The nanobody covers a patch of β-strands and an adjoining loop on PaaD, a phenylacetic acid degradation thioesterase from Desulfurella. This surface mixes hydrophobic side chains with lysines and glutamates.

Target sequence: MNVVEFLKENDQVSKWLNIDVVEAKEGYVCTQMTVRKGMLNAAGVCHGGVIFSLSDYTFAIASNIYGNVALAISANINFANAAKEGDVLIAKAKELNRTRKLGIYVITVERESDNKLIAVFNGEVFIKSESILKR

Starting nanobody, numbered sequentially rather than by an antibody scheme: QLQLVESGGGLVQAGGSLRLSCTASGFTIPDGWFRQGPGKEREFVASIGVYSGKPYYADSVKGRFTISRDNAKNTLYLQMNSLKSEDTAVYYCAARDPYSSLGDGTYPYWGKGTRVTVSS

Predicted structure:
């Protein structure tokens, strides 16, 4: 079982949201999610917390794919445009920098139909020597 | 170098059909069709989700045009049925870099276009 398979199997929020991993490799991760009725806020658009969760899952894959435990120490999201029920959201993680101890990532969330920016997520991880796939 | 090559344009009578093709070389994934009629701005016609495979259409072509893609050949198709004189335009294939996120709704790569003329 590789790290991506481990995260897919054990991350219950991503299962609940039905987030698909489209591509995962060192330095780049892409996920997708369709906005469902149960994800809407009181204004009738996709809840910011759902968009955060999509971004955070994508960030977790990108930072942990190397095998070491990577713990989020900072996360920020800025919402650019609303997403509606039925929209397909594409989240792409880009690794900006990775040292032995620190990783810095940007996740962009776009709507597939028109490539409109929905949100930008920024995250930083602390990288431990411990393996994520321990016994 | 990246290249997008459209084909299948031509002269057709109203009510007729044409099938456009766009083959991409290199790393790009062609996923959109646009058109520019005489004296008009370039407008969206159809796109297909690179990741989902879901088709998207401009209202003016819904029910008449069908977009599809053959991933093995990296080729994008536009089946155009029930053609009208208003469909007369140069049709452009567009592609994105799958590893880039610009967020502005634009396409960085374009073909040279194929002309479609619909006669009455």
């Amino acid at each position: 079982m590789n790290v991506v398979e481990f995260l897919k199997e054990n991350d219950q929020v991503s299962k609940w949201l039905n987030i698909d991993v489209v591509e995962a490799k060192e330095g780049y991760v892409c996920t997708q999610m369709t906005v469902r009725k149960g994800m809407l806020n009181a204004a009738g658009v996709c809840h910011g917390g759902v968009i955060f969760s999509l971004s955070d899952y994508t960030f977790a894959i990108a930072s942990n794919i190397y095998g070491n435990v990577a713990l989020a120490i900072s996360a920020n999201i800025n919402f650019a445009n609303a997403a509606k029920e039925g929209d397909v959201l594409i989240a792409k993680a880009k690794e900006l920098n990775r040292t032995r101890k620190l990783g810095i990532y940007v996740i962009t969330v776009e709507r597939e139909s028109d490539n409109k920016l929905i949100a930008v997520f920024n995250g930083e991880v602390f990288i431990k020597s411990e393996s994520i796939l321990k016994r | 170098q990246l290249q997008l090559v459209e084909s299948g344009g031509g002269l057709v009578q109203a009510g007729g059909s044409l099938r456009l093709s766009c083959t991409a070389s290199g790393f790009t994934i062609p996923d959109g069709w646009f058109r520019q009629g005489p004296g008009k701005e370039r407008e969206f016609v159809a796109s297909i989700g690179v990741y989902s495979g879901k088709p998207y259409y401009a209202d003016s072509v819904k029910g008449r045009f069908t977009i599809s893609r053959d991933n093995a050949k990296n080729t994008l198709y536009l089946q155009m049925n029930s053609l009208k004189s208003e469909d007369t335009a140069v049709y452009y294939c567009a592609a994105r870099d799958p590893y880039s996120s610009l967020g502005d709704g634009t396409y960085p790569y374009w073909g040279k276009g194929t002309r479609v003329t619909v006669s009455s």

At the start, binder Y51 lies against target V22, C30, I90 and K92, while binder S52 and Y56 hydrogen-bond to target E112. The binder's CDR3 loop reaches target Y28, T108, E110 and N115. All structures and binding outcomes here come from computation, not experiment.

## Variant 1

Q: What does V to L at position 50 do?

A: Predicted affinity is essentially unchanged, and the starting design remains the current lead. Either side chain only grazes target E112, and a new contact between binder Y99 and target E23 brings no evident benefit.

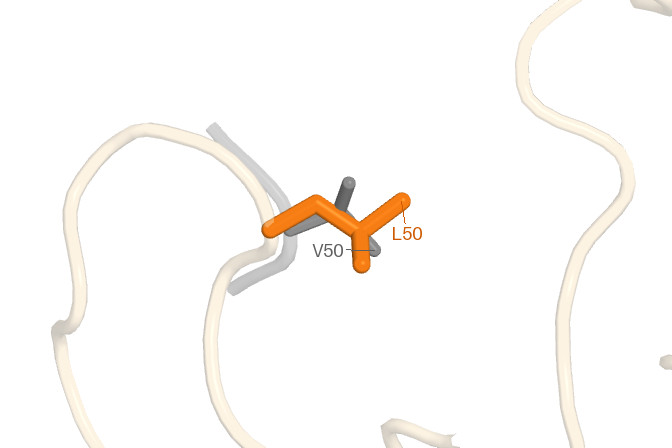
V to L at position 50, with the old side chain gray and the new orange; target residues, blue in other close-ups, are too distant to appear. The close-ups each come from a single predicted structure, whose polar contacts are dashed; only those that persist from model to model count as bonds in the text.

## Variant 2

Q: What about S to R at position 101 with G to D at position 103?

A: Predicted affinity falls sharply, and no reliable binding pose emerges. In the current lead, binder S101 hydrogen-bonds to target T108, and the G103 backbone to target E110 and L117. Arginine may be too bulky, or aspartate may repel E110; neither is tested alone.

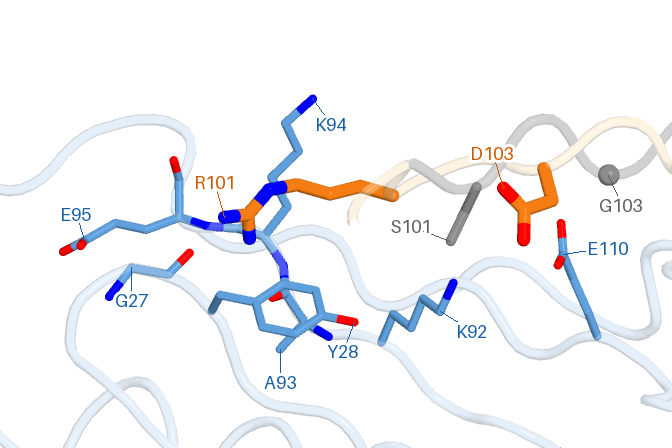
S to R at position 101 and G to D at position 103, overlaid on the earlier pose near target Y28, K92, K94 and E110.

## Variant 3

Q: How do D to N at position 31 and S to A at position 100 fare together?

A: This is a better predicted binder and becomes the current lead. Binder residue 31 has no lasting target contact in either form, and residue 100 only brushes target K92. The contacts neither explain the gain nor show which mutation supplies it.

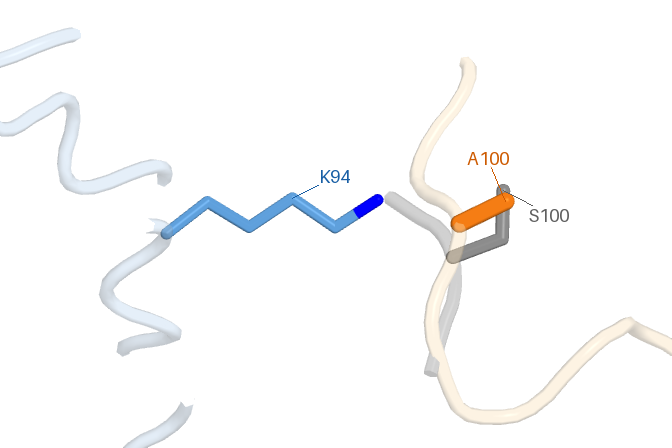
S to A at position 100, beside target K94.

## Variant 4

Q: What follows from G to S at position 105?

A: Predicted affinity falls. The backbone hydrogen bond from binder G105 to target N115 disappears, as does that from binder G103 to target L117. Glycine may allow a loop shape that serine disfavors.

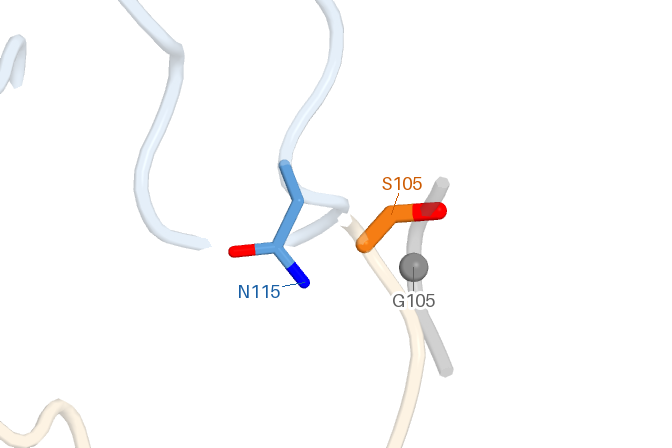
G to S at position 105 near target N115, with the old binder overlaid on the new pose.

## Variant 5

Q: What does T to I at position 28 do?

A: Predicted affinity rises, making this the current lead. Neither side chain steadily touches the target, so the effect is probably indirect. The backbones of binder A100 and L102 gain hydrogen bonds to target K92 and E110 respectively, and binder S101 switches its bond from target E110 to T108.

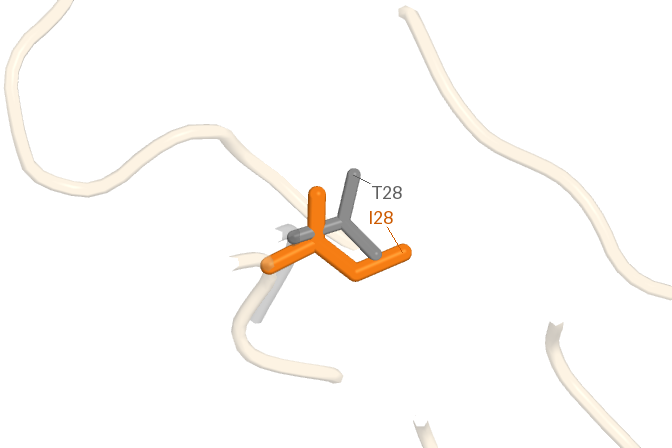
T to I at position 28, with no target residue close enough to show.

## Variant 6

Q: How does R to G at position 96 fare?

A: It is a far poorer predicted binder. Binder R96, although near the positive target K92, forms a salt bridge with target E110 and a hydrogen bond to N115. Glycine offers neither, and binder Y51 and A100 also lose contacts with K92, suggesting that arginine helps organize the interface.

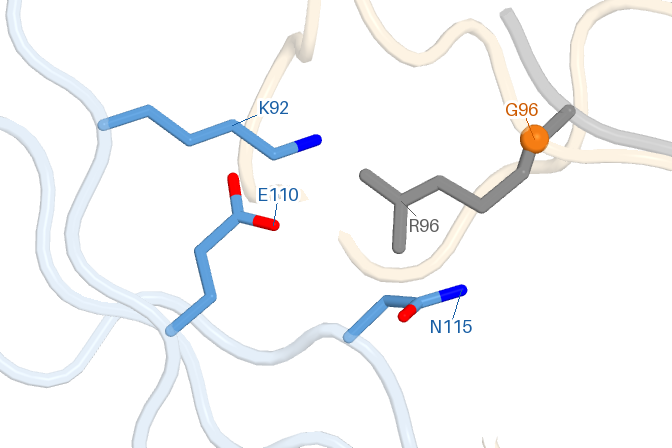
R to G at position 96, with target K92, E110 and N115.

## Variant 7

Q: What happens with V to Y at position 50?

A: Predicted affinity falls. The larger ring still only skims target E112, while binder L102 and G103 lose contacts with target N115 and binder R96 gains one. The added bulk may displace CDR3.

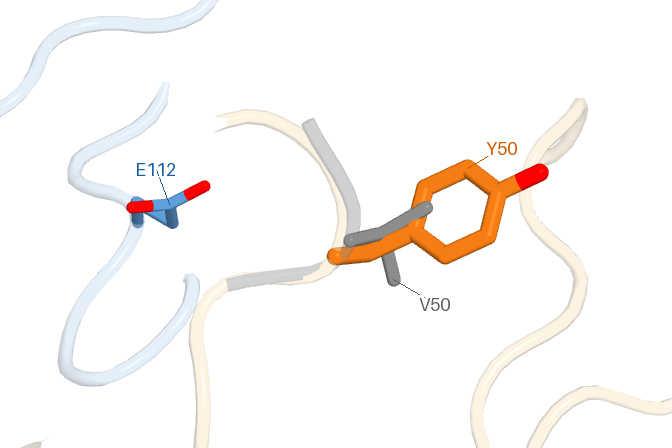
V to Y at position 50, near target E112.

## Variant 8

Q: And A to G at position 100?

A: The result is a poorer predicted binder. This position loses its backbone hydrogen bond to target K92, and binder S101, L102 and G103 lose contacts with target T108 or N115. Glycine's flexibility plausibly loosens this stretch.

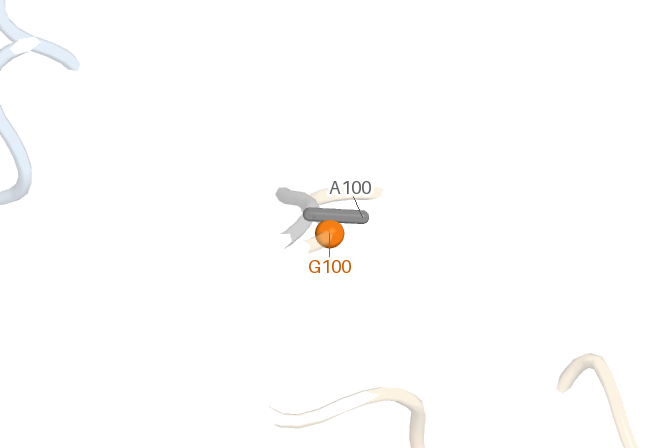
A to G at position 100, with no target residue in drawing range.

## Variant 9

Q: What comes of S to D at position 52 with Y to F at position 99?

A: Predicted affinity falls steeply, and the binder cannot be placed with confidence. In the current lead, binder S52 and Y99 hydrogen-bond to target E112 and E23 respectively. Both mutations remove a hydroxyl facing a glutamate, so either could be responsible.

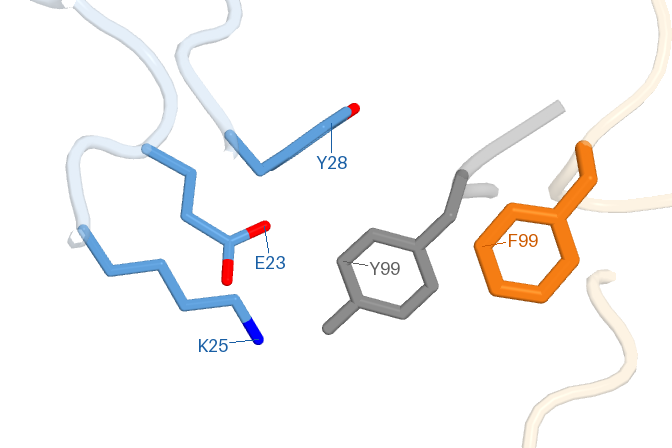
Y to F at position 99, overlaid on the earlier pose with target E23, K25 and Y28.

## Variant 10

Q: What is the effect of G to M at position 103?

A: Predicted affinity rises, and this variant becomes the current lead. Glycine's backbone hydrogen bonds to target E110, N115 and L117 give way to methionine resting against L117. Binder Y99 also settles against target E23. The new hydrophobic contact may outweigh the lost bonds.

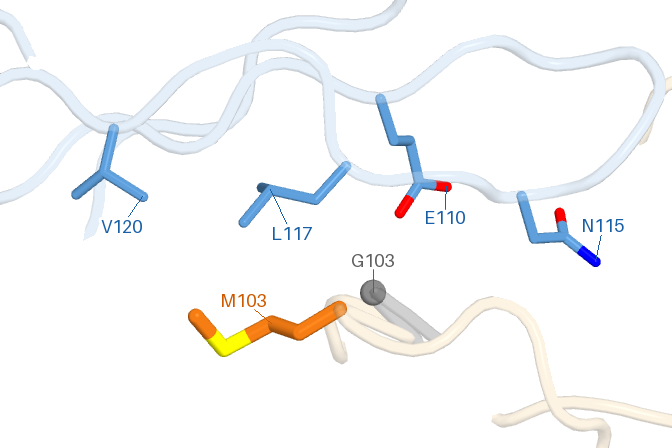
G to M at position 103, among target E110, N115, L117 and V120.

## Variant 11

Q: What does S to D at position 52 do alone?

A: It gives a far poorer predicted binder, with no dependable pose. Binder S52 hydrogen-bonds to target E112 through both backbone and side chain. Aspartate replaces a donor with a negative charge, which probably repels the glutamate.

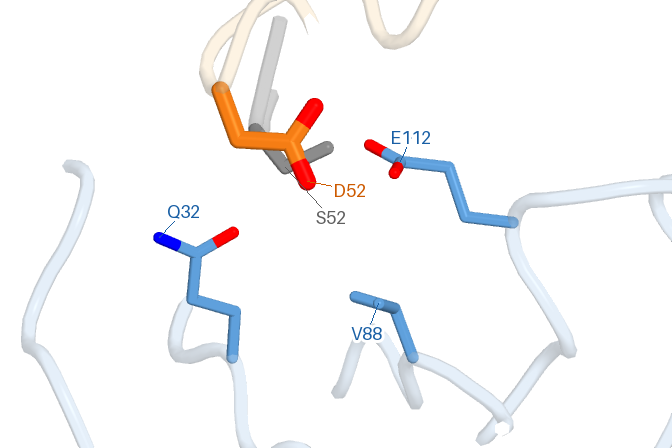
S to D at position 52, overlaid on the earlier pose with target Q32, V88 and E112.

## Variant 12

Q: How does T to E at position 106 fare?

A: Predicted affinity falls a long way. Threonine has no stable target contact and glutamate scarcely reaches target N115, so the contacts leave the drop unexplained.

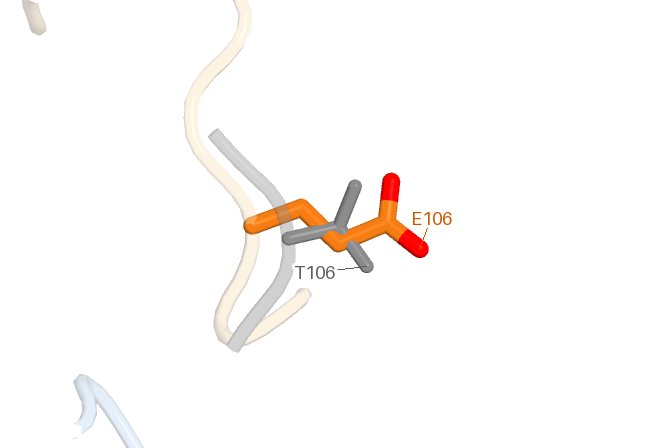
T to E at position 106, with no target residue near enough to draw.

## Variant 13

Q: What about D to T at position 104?

A: This is a much poorer predicted binder. Aspartate only brushes target K116, and threonine only brushes target E110 and N115. However, binder A100 loses its bond to target K92 and binder S101 leaves target T108. The loop seems to rearrange, and new contacts by binder R96 and L102 apparently do not compensate.

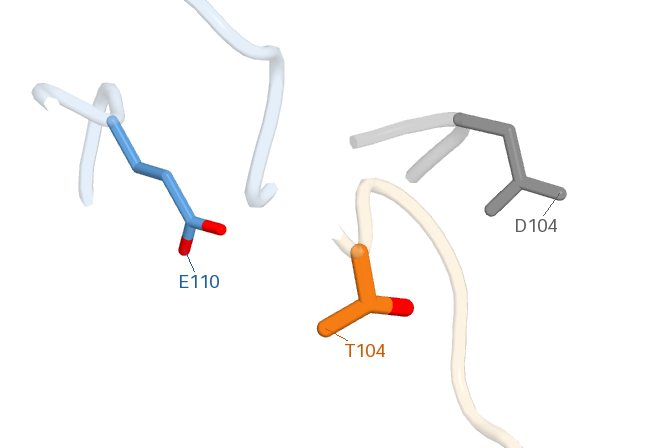
D to T at position 104 near target E110, with the old binder overlaid on the new pose.

## Variant 14

Q: What does G to S at position 105 do now that the binder carries M103?

A: Predicted affinity falls sharply. Glycine's faint contacts with target D114, N115 and K116 vanish, and binder S101 loses its hold on target T108. As before, loop shape is a plausible cause.

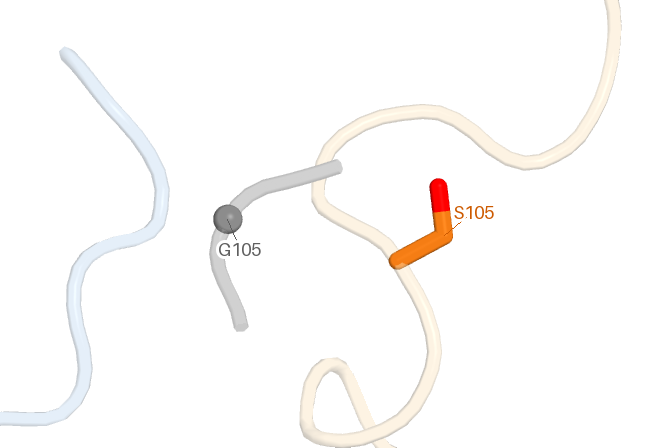
G to S at position 105, with the old binder overlaid on the new pose and no target residue in range.

## Variant 15

Q: How does Y to F at position 99 fare alone?

A: A far poorer predicted binder results. The ring still lies against target Y28, but loses its hydrogen bond and packing with target E23, along with the backbone bond to target K94. The hydroxyl appears to anchor this part of the loop.

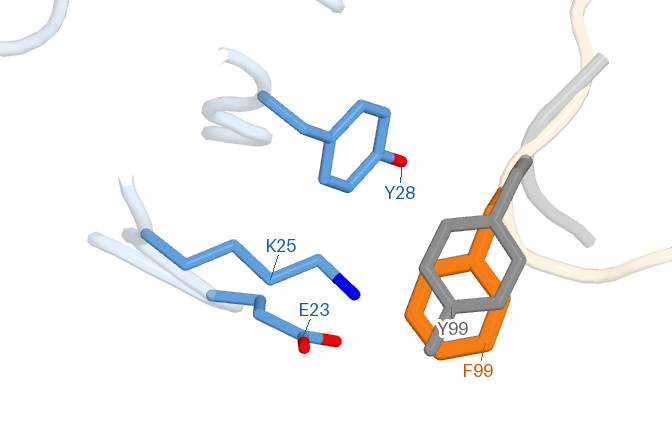
Y to F at position 99, with target E23, K25 and Y28.

## Variant 16

Q: What if V to L at position 50 joins D to T at position 104?

A: Predicted affinity falls steeply. The pose shifts: binder T104 gains a backbone hydrogen bond to target E110, but binder Y99 parts from target E23. Binder L50 still hardly meets target E112. The earlier single mutations point to position 104 as the likelier cause.

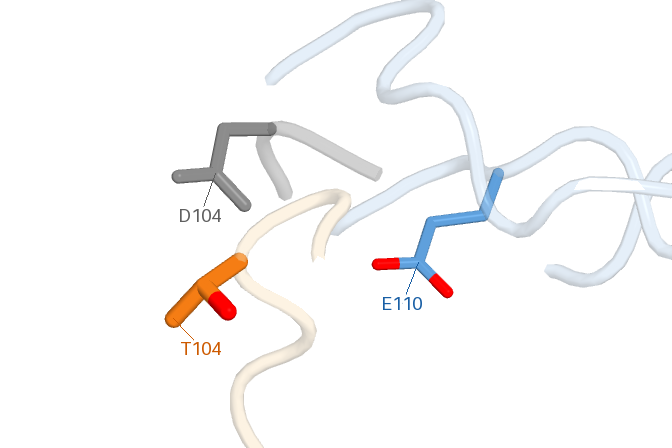
D to T at position 104 beside target E110, with the old binder overlaid on the new pose.

## Variant 17

Q: What follows from R to Y at position 96 with L to F at position 102?

A: The pair makes a much poorer predicted binder. Binder Y96 hydrogen-bonds to target K92 but lacks arginine's links to target E110 and N115. Binder F102 leans on target T108 and E110, giving up leucine's backbone bond to E110 and contact with N115. Binder Y51 also loses target K92. The missing salt bridge may matter, as with glycine at 96, but the mutations are not separated here.

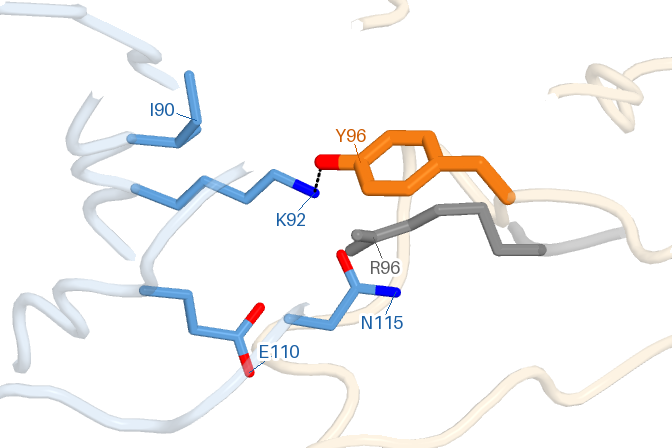
R to Y at position 96, with target I90, K92, E110 and N115.

## The resulting design

The best design is variant 10: QLQLVESGGGLVQAGGSLRLSCTASGFIIPNGWFRQGPGKEREFVASIGVYSGKPYYADSVKGRFTISRDNAKNTLYLQMNSLKSEDTAVYYCAARDPYASLMDGTYPYWGKGTRVTVSS

It carries T to I at position 28, D to N at position 31, S to A at position 100 and G to M at position 103. It is a far better predicted binder than the start, with moderate confidence in its modelled interface.

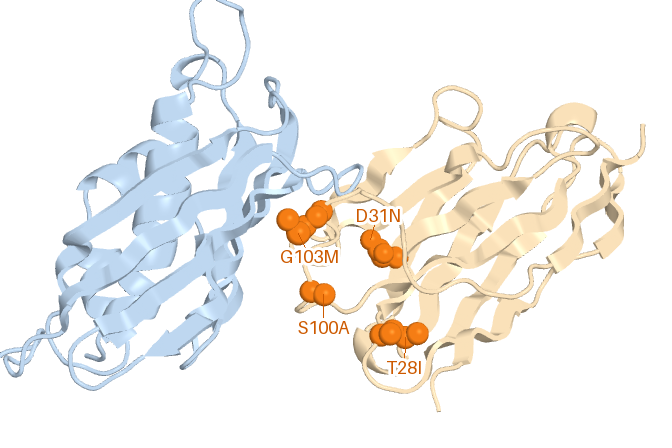
The final complex, with the target pale blue, the binder pale orange and side chains that differ from the start as orange spheres.

The predictions favor a binder that meets the target's glutamates with donors or positive charge: S52 and Y56 for target E112, Y99 for target E23, and R96 for target E110. Hydrophobic contact comes from binder Y51 on target V22, C30 and I90, and from binder M103 on target L117.

Within the binder's CDR3, they favor alanine over glycine at 100, a small hydroxyl at 101 facing target T108, and keeping D104 and G105, which may shape the loop. I28 helps without steady contact. The changes to avoid are an acid at binder position 52 or 106, a bulky tyrosine at 50, and loss of either R96 or the Y99 hydroxyl.